Scientist: The target is a Campylobacterota protein containing a dinitrogenase iron-molybdenum cofactor biosynthesis domain.

Its sequence, possibly just one domain: MKVAIPVKMNKKDSAISPLFGHAKWFAFIENGNITIKQNPHDGGVQVVEWLLDEGIDVVITQHIGLKPFTLLQKMDVDVYYPGDSRITIDEAMQCFNQNRCEKITFDSIEKFARHKH

The starting minibinder, 68 residues long: MSEQERIMNSLVARTRAAQAAGNKVLAEELISQLASHIRYIARNFKDAENQAAAKKQFRILVELLDAQ

Structure prediction before any mutation:
């Protein structure tokens, strides 16, 4: 299972980003290993294409637009909300692993689409 | 032409026909099936031709969703 998280810095202890498509960095977590890559895009749809090329199964994000969310769902990628606090990559992973993150659905997506960055 | 590419091309054509007929429910189902095949190819076929086909079909998938 491979998780993608938008993050603020190229550091393994980075805070997660409130942005999705415009986040500067993404952390990829697989088998306990964290790899951080610079986002080569500036838009949620293009980011989704890139994340799918990376072979991700899960996204953890504080915000996401309807169109990138729809594409992730169509591609069988689940999206989780870890809360609106400033948290680190490890704290977001703990939230997810402990089933404390809210799974984003088509019924709930509107409350997460308010930030379009 | 590979079997997966034939399946995807058929799903695209059937989706466009369903949209032209105003059958949004059928179009949505066919879109979901197309998305599953794109993911299958992207994950299971590492050669450049299949990766390029998956990217092409993903961009078509975006167009089909926009048409809904």
């Amino acid at each position: 299972m491979k998780v993608a998280i938008p993050v603020k810095m190229n550091k393994k202890d980075s805070a997660i980003s409130p942005l999705f498509g415009h986040a500067k960095w993404f952390a990829f977590i697989e088998n306990g290993n964290i790899t951080i890559k610079q986002n080569p895009h500036d838009g949620g749809v293009q980011v989704v294409e890139w994340l799918l090329d990376e072979g991700i199964d899960v996204v953890i994000t504080q915000h996401i637009g309807l169109k990138p969310f729809t594409l992730l769902q169509k591609m069988d990628v689940d999206v989780y909300y870890p809360g609106d606090s400033r948290i680190t990559i490890d704290e977001a992973m703990q939230c997810f692993n402990q089933n404390r993150c809210e799974k984003i659905t088509f019924d709930s997506i509107e409350k997460f689409a308010r930030h379009k960055h | 032409m590979s079997e997966q590419e034939r399946i995807m091309n058929s799903l695209v054509a059937r989706t466009r026909a369903a949209q032209a007929a105003g059958n949004k429910v059928l179009a949505e189902e066919l879109i979901s099936q197309l998305a599953s095949h794109i993911r299958y190819i992207a994950r299971n076929f590492k050669d450049a031709e299949n990766q390029a086909a998956a990217k092409k079909q993903f961009r078509i998938l975006v167009e089909l969703l926009d048409a809904q």

What is the site like?

Colleague: It is largely helical, with the target's hydrophobic V45, V48, L52, L71 and M75 among acidic E49, D53, D57 and D76 and basic K67 and K74. The binder faces it with helices 2 and 3. All structures and outcomes here are model predictions, so experiments might disagree.

Scientist: The binder's E28, on helix 2, forms a salt bridge with target K74, and its V62, on helix 3, rests against target V45 and L71. Does E28->M/V62->M make it less sticky?

Colleague: Yes, it is predicted to be far less sticky. M62 keeps the same partners, but M28 only grazes target K74. Losing the charge pair may hurt, though either mutation could be responsible.

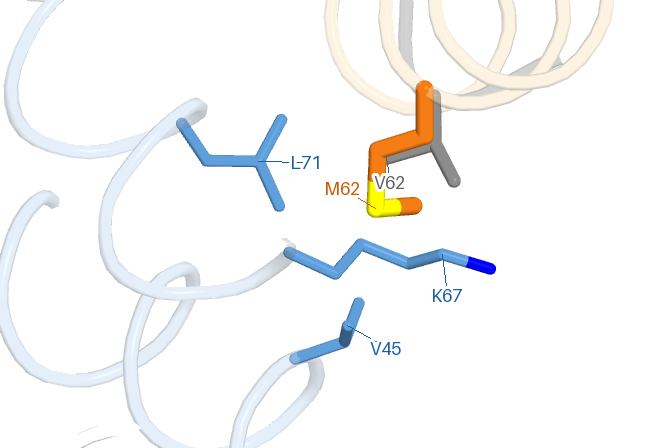
V62->M beside target V45, K67 and L71, with the old side chain gray, the new one orange and target residues blue. Dashes in these pictures mark polar contacts in a single prediction; the description keeps to bonds found in a majority of the models.

Scientist: E28->R/R59->L changes that same partner of target K74, plus helix 3's R59, which pairs with target E49. Is it a gain or a loss?

Colleague: Seemingly a large loss in predicted binding. Both salt bridges disappear. Arginine probably repels the target's lysine, and leucine has no charge to offer its glutamate.

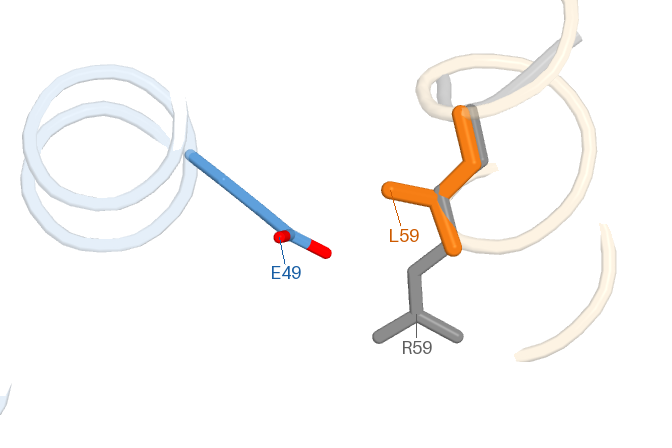
R59->L beside target E49.

Scientist: Binder R39, on helix 2, pairs with target D57, hydrogen-bonds to the backbone of target M75, and lies against M75 and D76. Describe the change in predicted affinity from R39->M.

Colleague: It falls steeply. Methionine contacts target L52 and M75 but makes neither polar link, suggesting that hydrophobic contact cannot replace them.

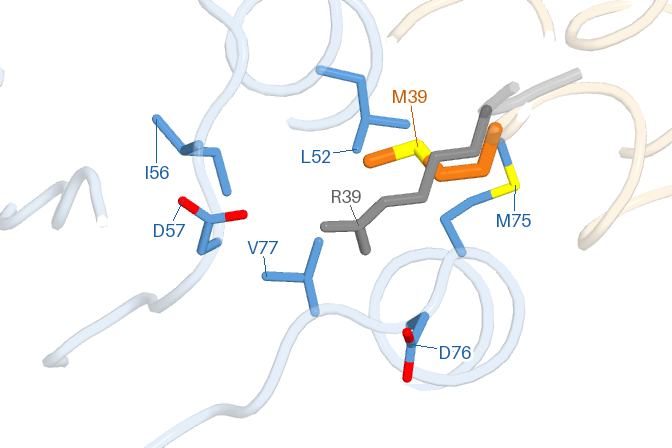
R39->M among target L52, D57, M75 and D76.

Scientist: Back to the binder residues facing target K74 and target V45 and L71: is E28->Y/V62->W less sticky?

Colleague: Yes, far less, as modelled. W62 additionally reaches target G44, K67 and P68, but Y28 has no lasting contact, and binder R43 loses its salt bridge to target D57. The lost charge pairs may outweigh the added surface, or tryptophan may fit poorly.

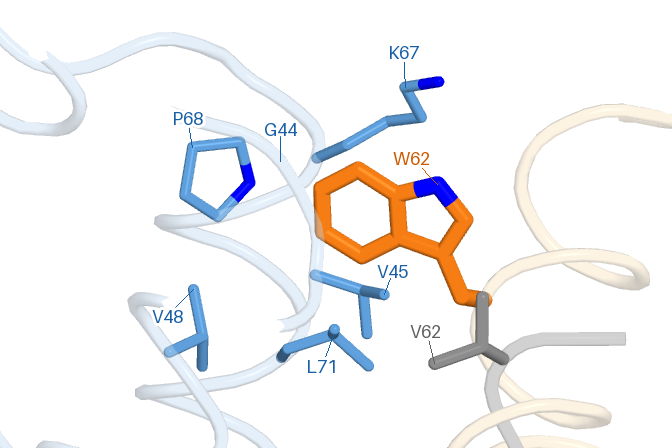
V62->W among target G44, V45, K67, P68 and L71.

Scientist: Binder R43 on helix 2 and K55 on helix 3 pair with target D57 and D53, respectively. Is R43->M/K55->A a gain or a loss?

Colleague: A predicted loss. M43 finds no stable partner, and A55 merely brushes target E49. Removing positive charge near the target's acids is a plausible cause, though the two mutations need not matter equally.

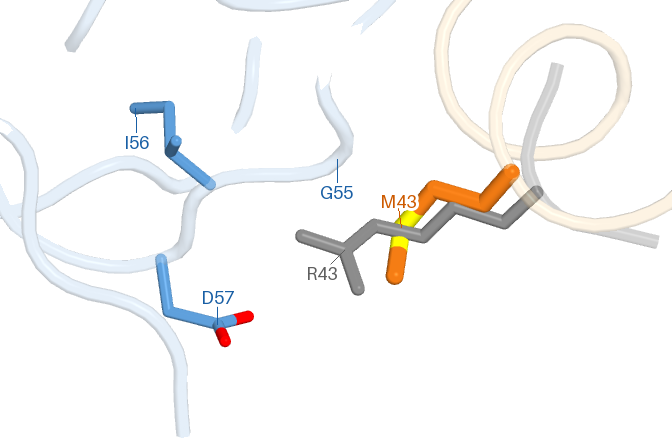
R43->M beside target G55, I56 and D57.

Scientist: Binder F58, on helix 3, nestles among target V48, E49, L52 and L71. What happens to affinity with F58->I?

Colleague: Predicted affinity drops sharply, so the starting design is still the current lead. Isoleucine retains only target E49 and L52, and probably cannot span the patch as the ring does.

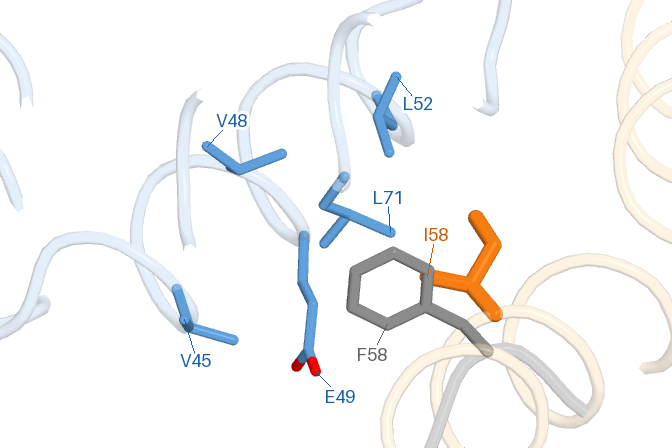
F58->I among target V48, E49, L52 and L71.

Scientist: E28->D shortens the binder's acid that pairs with target K74. Is this variant less sticky?

Colleague: No, it is predicted to be stickier, and becomes the current lead. The salt bridge survives, binder R39 and A42 gain target L52, and binder F58 gains target V45, although binder I38 leaves target M75. The shorter acid may let the helices settle more favorably.

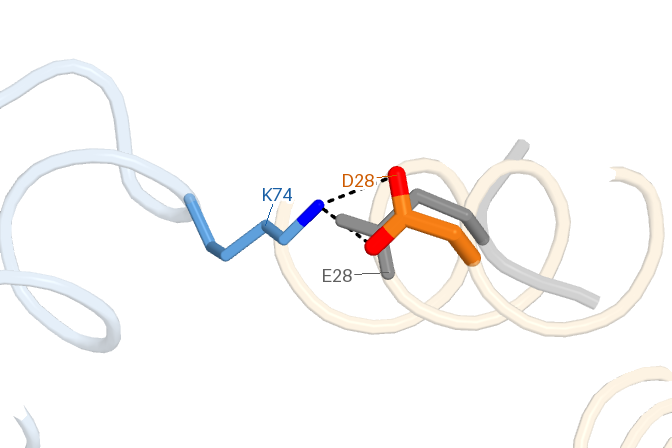
E28->D beside target K74.

Scientist: On the binder's helix 3, A54 has no consistent contact, while L65 leans on target T70 and L71. Is adding A54->V/L65->V a gain or a loss?

Colleague: A computed gain, and both mutations carry forward. V54 skims target L52, and V65 only skims target T70 and L71. Binder R39 gains target V77 and a hydrogen bond to the backbone of target I56, while some contacts elsewhere lapse. The fit may improve indirectly, but neither mutation can be credited alone.

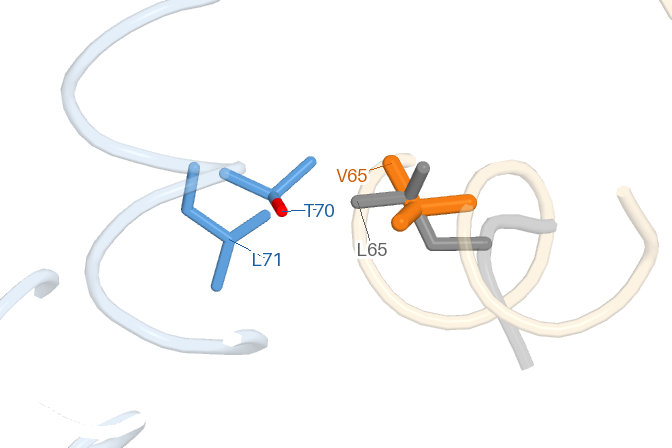
L65->V beside target T70 and L71.

Scientist: Binder R43 now bonds to the backbone of target G55 as well as pairing with target D57. Describe the effect of R43->K.

Colleague: Predicted affinity holds about steady, and the current lead keeps arginine. Lysine preserves the salt bridge without the backbone bond, so charge seems the more important feature.

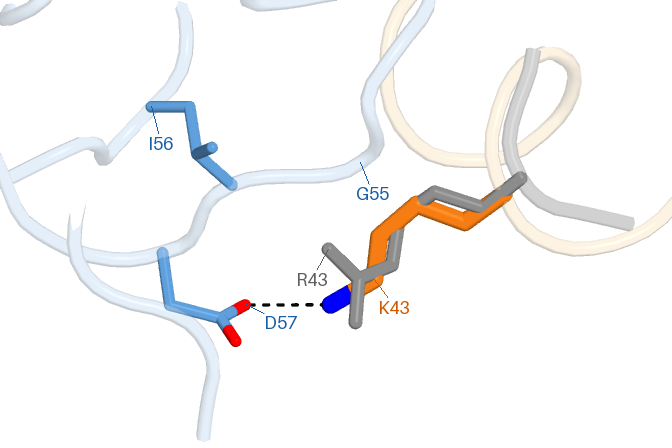
R43->K beside target G55, I56 and D57.

Scientist: Binder R39 now touches the target's L52, M75 and V77, bonds to its I56, M75 and D76 backbones, and pairs with its D57. Does R39->Y make the binder less sticky?

Colleague: Yes, less sticky in the prediction. Tyrosine keeps the hydrophobic contacts and the bond to target I56, but loses the salt bridge and the other backbone bonds. As with methionine, arginine's charge and multiple hydrogen-bond donors appear to be missed.

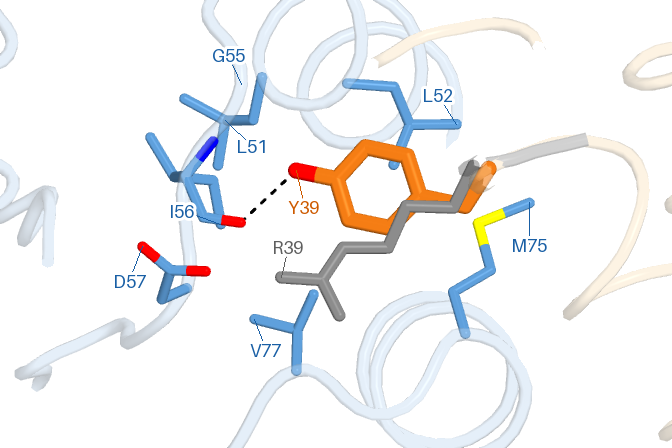
R39->Y among target L52, I56, D57, M75 and V77.

Scientist: Binder V54 lightly touches target L52, and D66, near the end of helix 3, pairs with target K67. Is V54->L/D66->E a gain or a loss?

Colleague: Seemingly a loss in modelled binding. L54 grazes target L52 and D53, and E66 keeps the salt bridge. However, binder R59 loses target E49 and binder R39 loses target V77, so one or both longer side chains may disturb the seating.

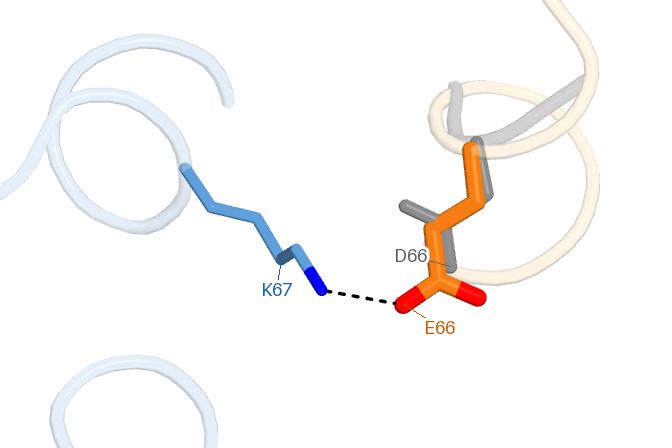
D66->E beside target K67.

Scientist: Binder A35, on helix 2, sits against target K74 and M75. How does affinity respond to A35->Y?

Colleague: Predicted affinity plunges. No reliable bound arrangement emerges, so there are no new contacts to interpret. The ring is probably too big for this close approach.

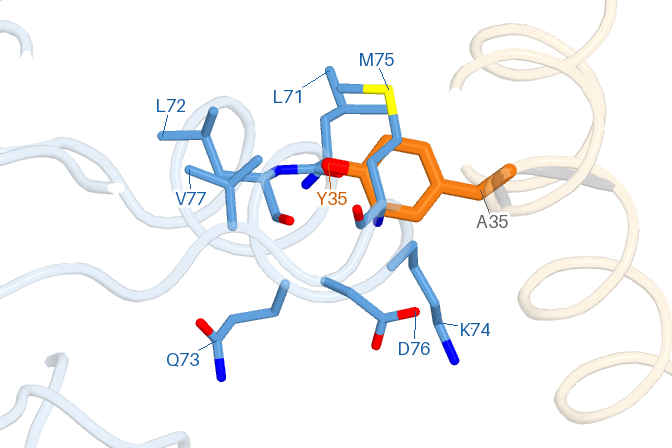
A35->Y laid onto the earlier design's pose, near target L71, K74 and M75.

Scientist: And with A35->E, at the same spot against target K74 and M75, is the binder less sticky?

Colleague: Yes, far less by prediction, again without a trustworthy placement. Glutamate could in principle pair with the target's lysine, but lack of room or the cost of burying a charge likely prevails.

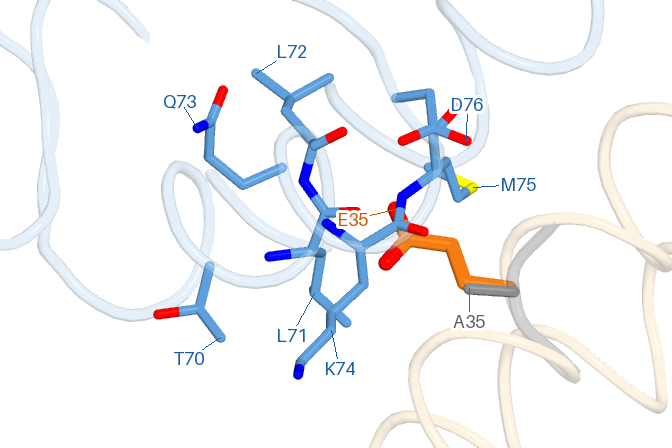
A35->E laid onto the earlier design's pose, near target K74, M75 and D76.

Scientist: Binder F58 now contacts target V45, V48, E49 and M75, while binder V65 brushes target T70 and L71. Is F58->Y/V65->F a gain or a loss?

Colleague: A predicted loss, and the binder shifts. Y58 meets target L52, D53 and M75, while F65 spreads across target V45, K67, T70, L71 and K74. Binder R39 loses its bond to target I56 but pairs with target D76. Either the hydroxyl or the added bulk may force a poorer position.

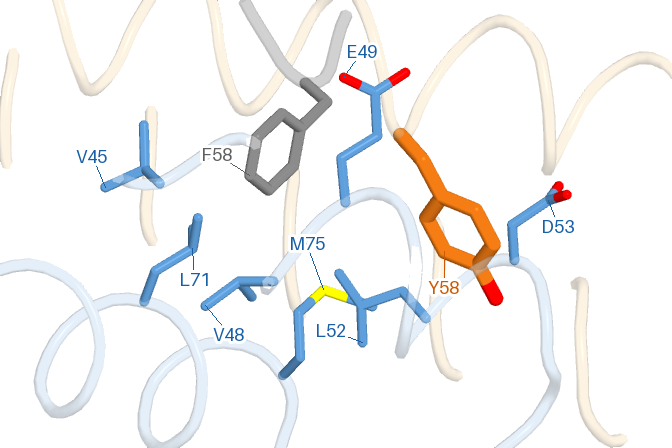
F58->Y among target V45, V48, L52, D53 and M75.

Scientist: A35->G/Q57->H changes the binder's alanine against target K74 and M75, plus a helix 3 glutamine with no regular target partner. Describe the change in predicted affinity.

Colleague: It rises, making this variant the current lead. G35 hardly touches the target, and H57 still has no partner. Binder S36 gains a backbone-to-backbone hydrogen bond with target K74, and binder I38 and F58 reach target L52, though binder R39 loses its bond to target M75. Glycine may let helix 2 approach more closely, but histidine could also contribute.

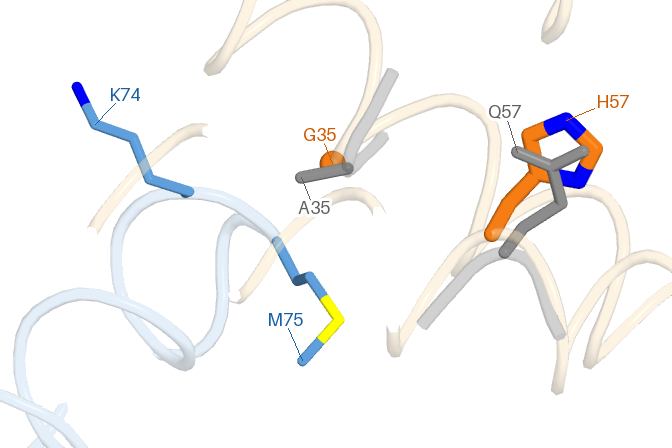
A35->G/Q57->H with target K74 and M75.

Scientist: Binder G35 just grazes target K74 and M75, and binder F58 covers target V45, V48, E49, L52 and M75. Is G35->K/F58->W less sticky?

Colleague: Yes, it is computed to be far less sticky, with no dependable bound structure. Crowding by lysine would fit the other large residues at position 35, although tryptophan may also be too bulky.

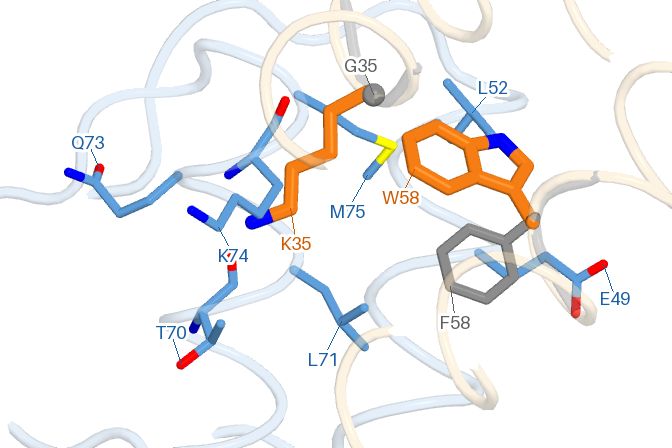
G35->K/F58->W laid onto the earlier design's pose, near target E49, L52, K74 and M75.

Scientist: F58->M/D66->Y replaces that same ring on the hydrophobic patch and the binder's acid paired with target K67. Gain or loss?

Colleague: A large predicted loss. M58 retains only target L52 and M75. Y66 touches target V45 and K67 without a salt bridge, and binder S36 loses its backbone bond. Reduced coverage and the missing charge pair could both matter.

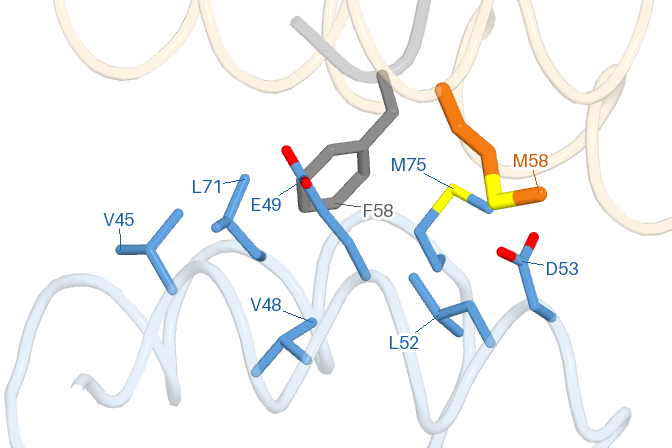
F58->M among target V45, V48, E49, L52 and M75.

Scientist: Binder K55 forms a salt bridge with target D53. Describe the change in affinity from K55->R.

Colleague: Predicted affinity is roughly unchanged, so lysine stays. Arginine gives up the bridge and only brushes target E49, suggesting that this particular pairing contributes little.

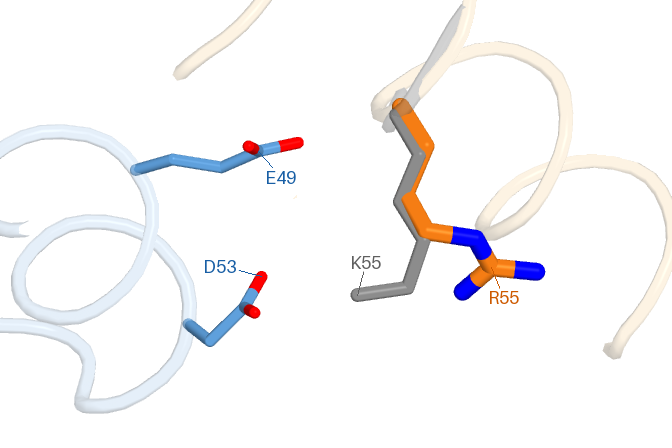
K55->R beside target E49 and D53.

Scientist: Which design is best overall?

Colleague: The one carrying E28->D/A35->G/A54->V/Q57->H/L65->V. It is predicted to bind far better than the start, with a confidently modelled interface.

Its sequence: MSEQERIMNSLVARTRAAQAAGNKVLADELISQLGSHIRYIARNFKDAENQAAVKKHFRILVELVDAQ

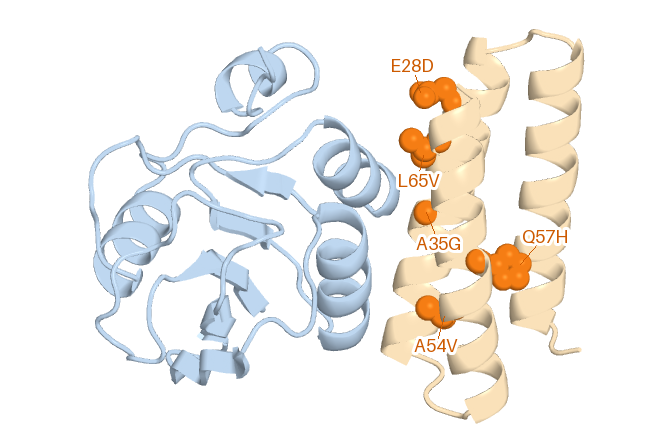
The final complex, with the target pale blue, the binder pale orange and side chains that differ from the start as orange spheres.

Scientist: So what does this target want from a binder?

Colleague: On the binder's helix 2, the predictions favor a short acid at 28 for target K74, a tiny residue at 35, and arginine at 39 to engage target D57 and the nearby loop backbones. At 43, either arginine or lysine serves.

On helix 3, they favor phenylalanine at 58 across target V45, V48, L52 and M75. Valines at 54, 62 and 65 and aspartate at 66, facing target K67, also appear suitable, though that evidence comes from paired mutations.

They disfavor bulk at 35, uncharged replacements at 39 and nonaromatic ones at 58. Variants with large rings at 62 or 65 also fare worse despite reaching more of the target, so extra contact alone is a poor guide to predicted binding.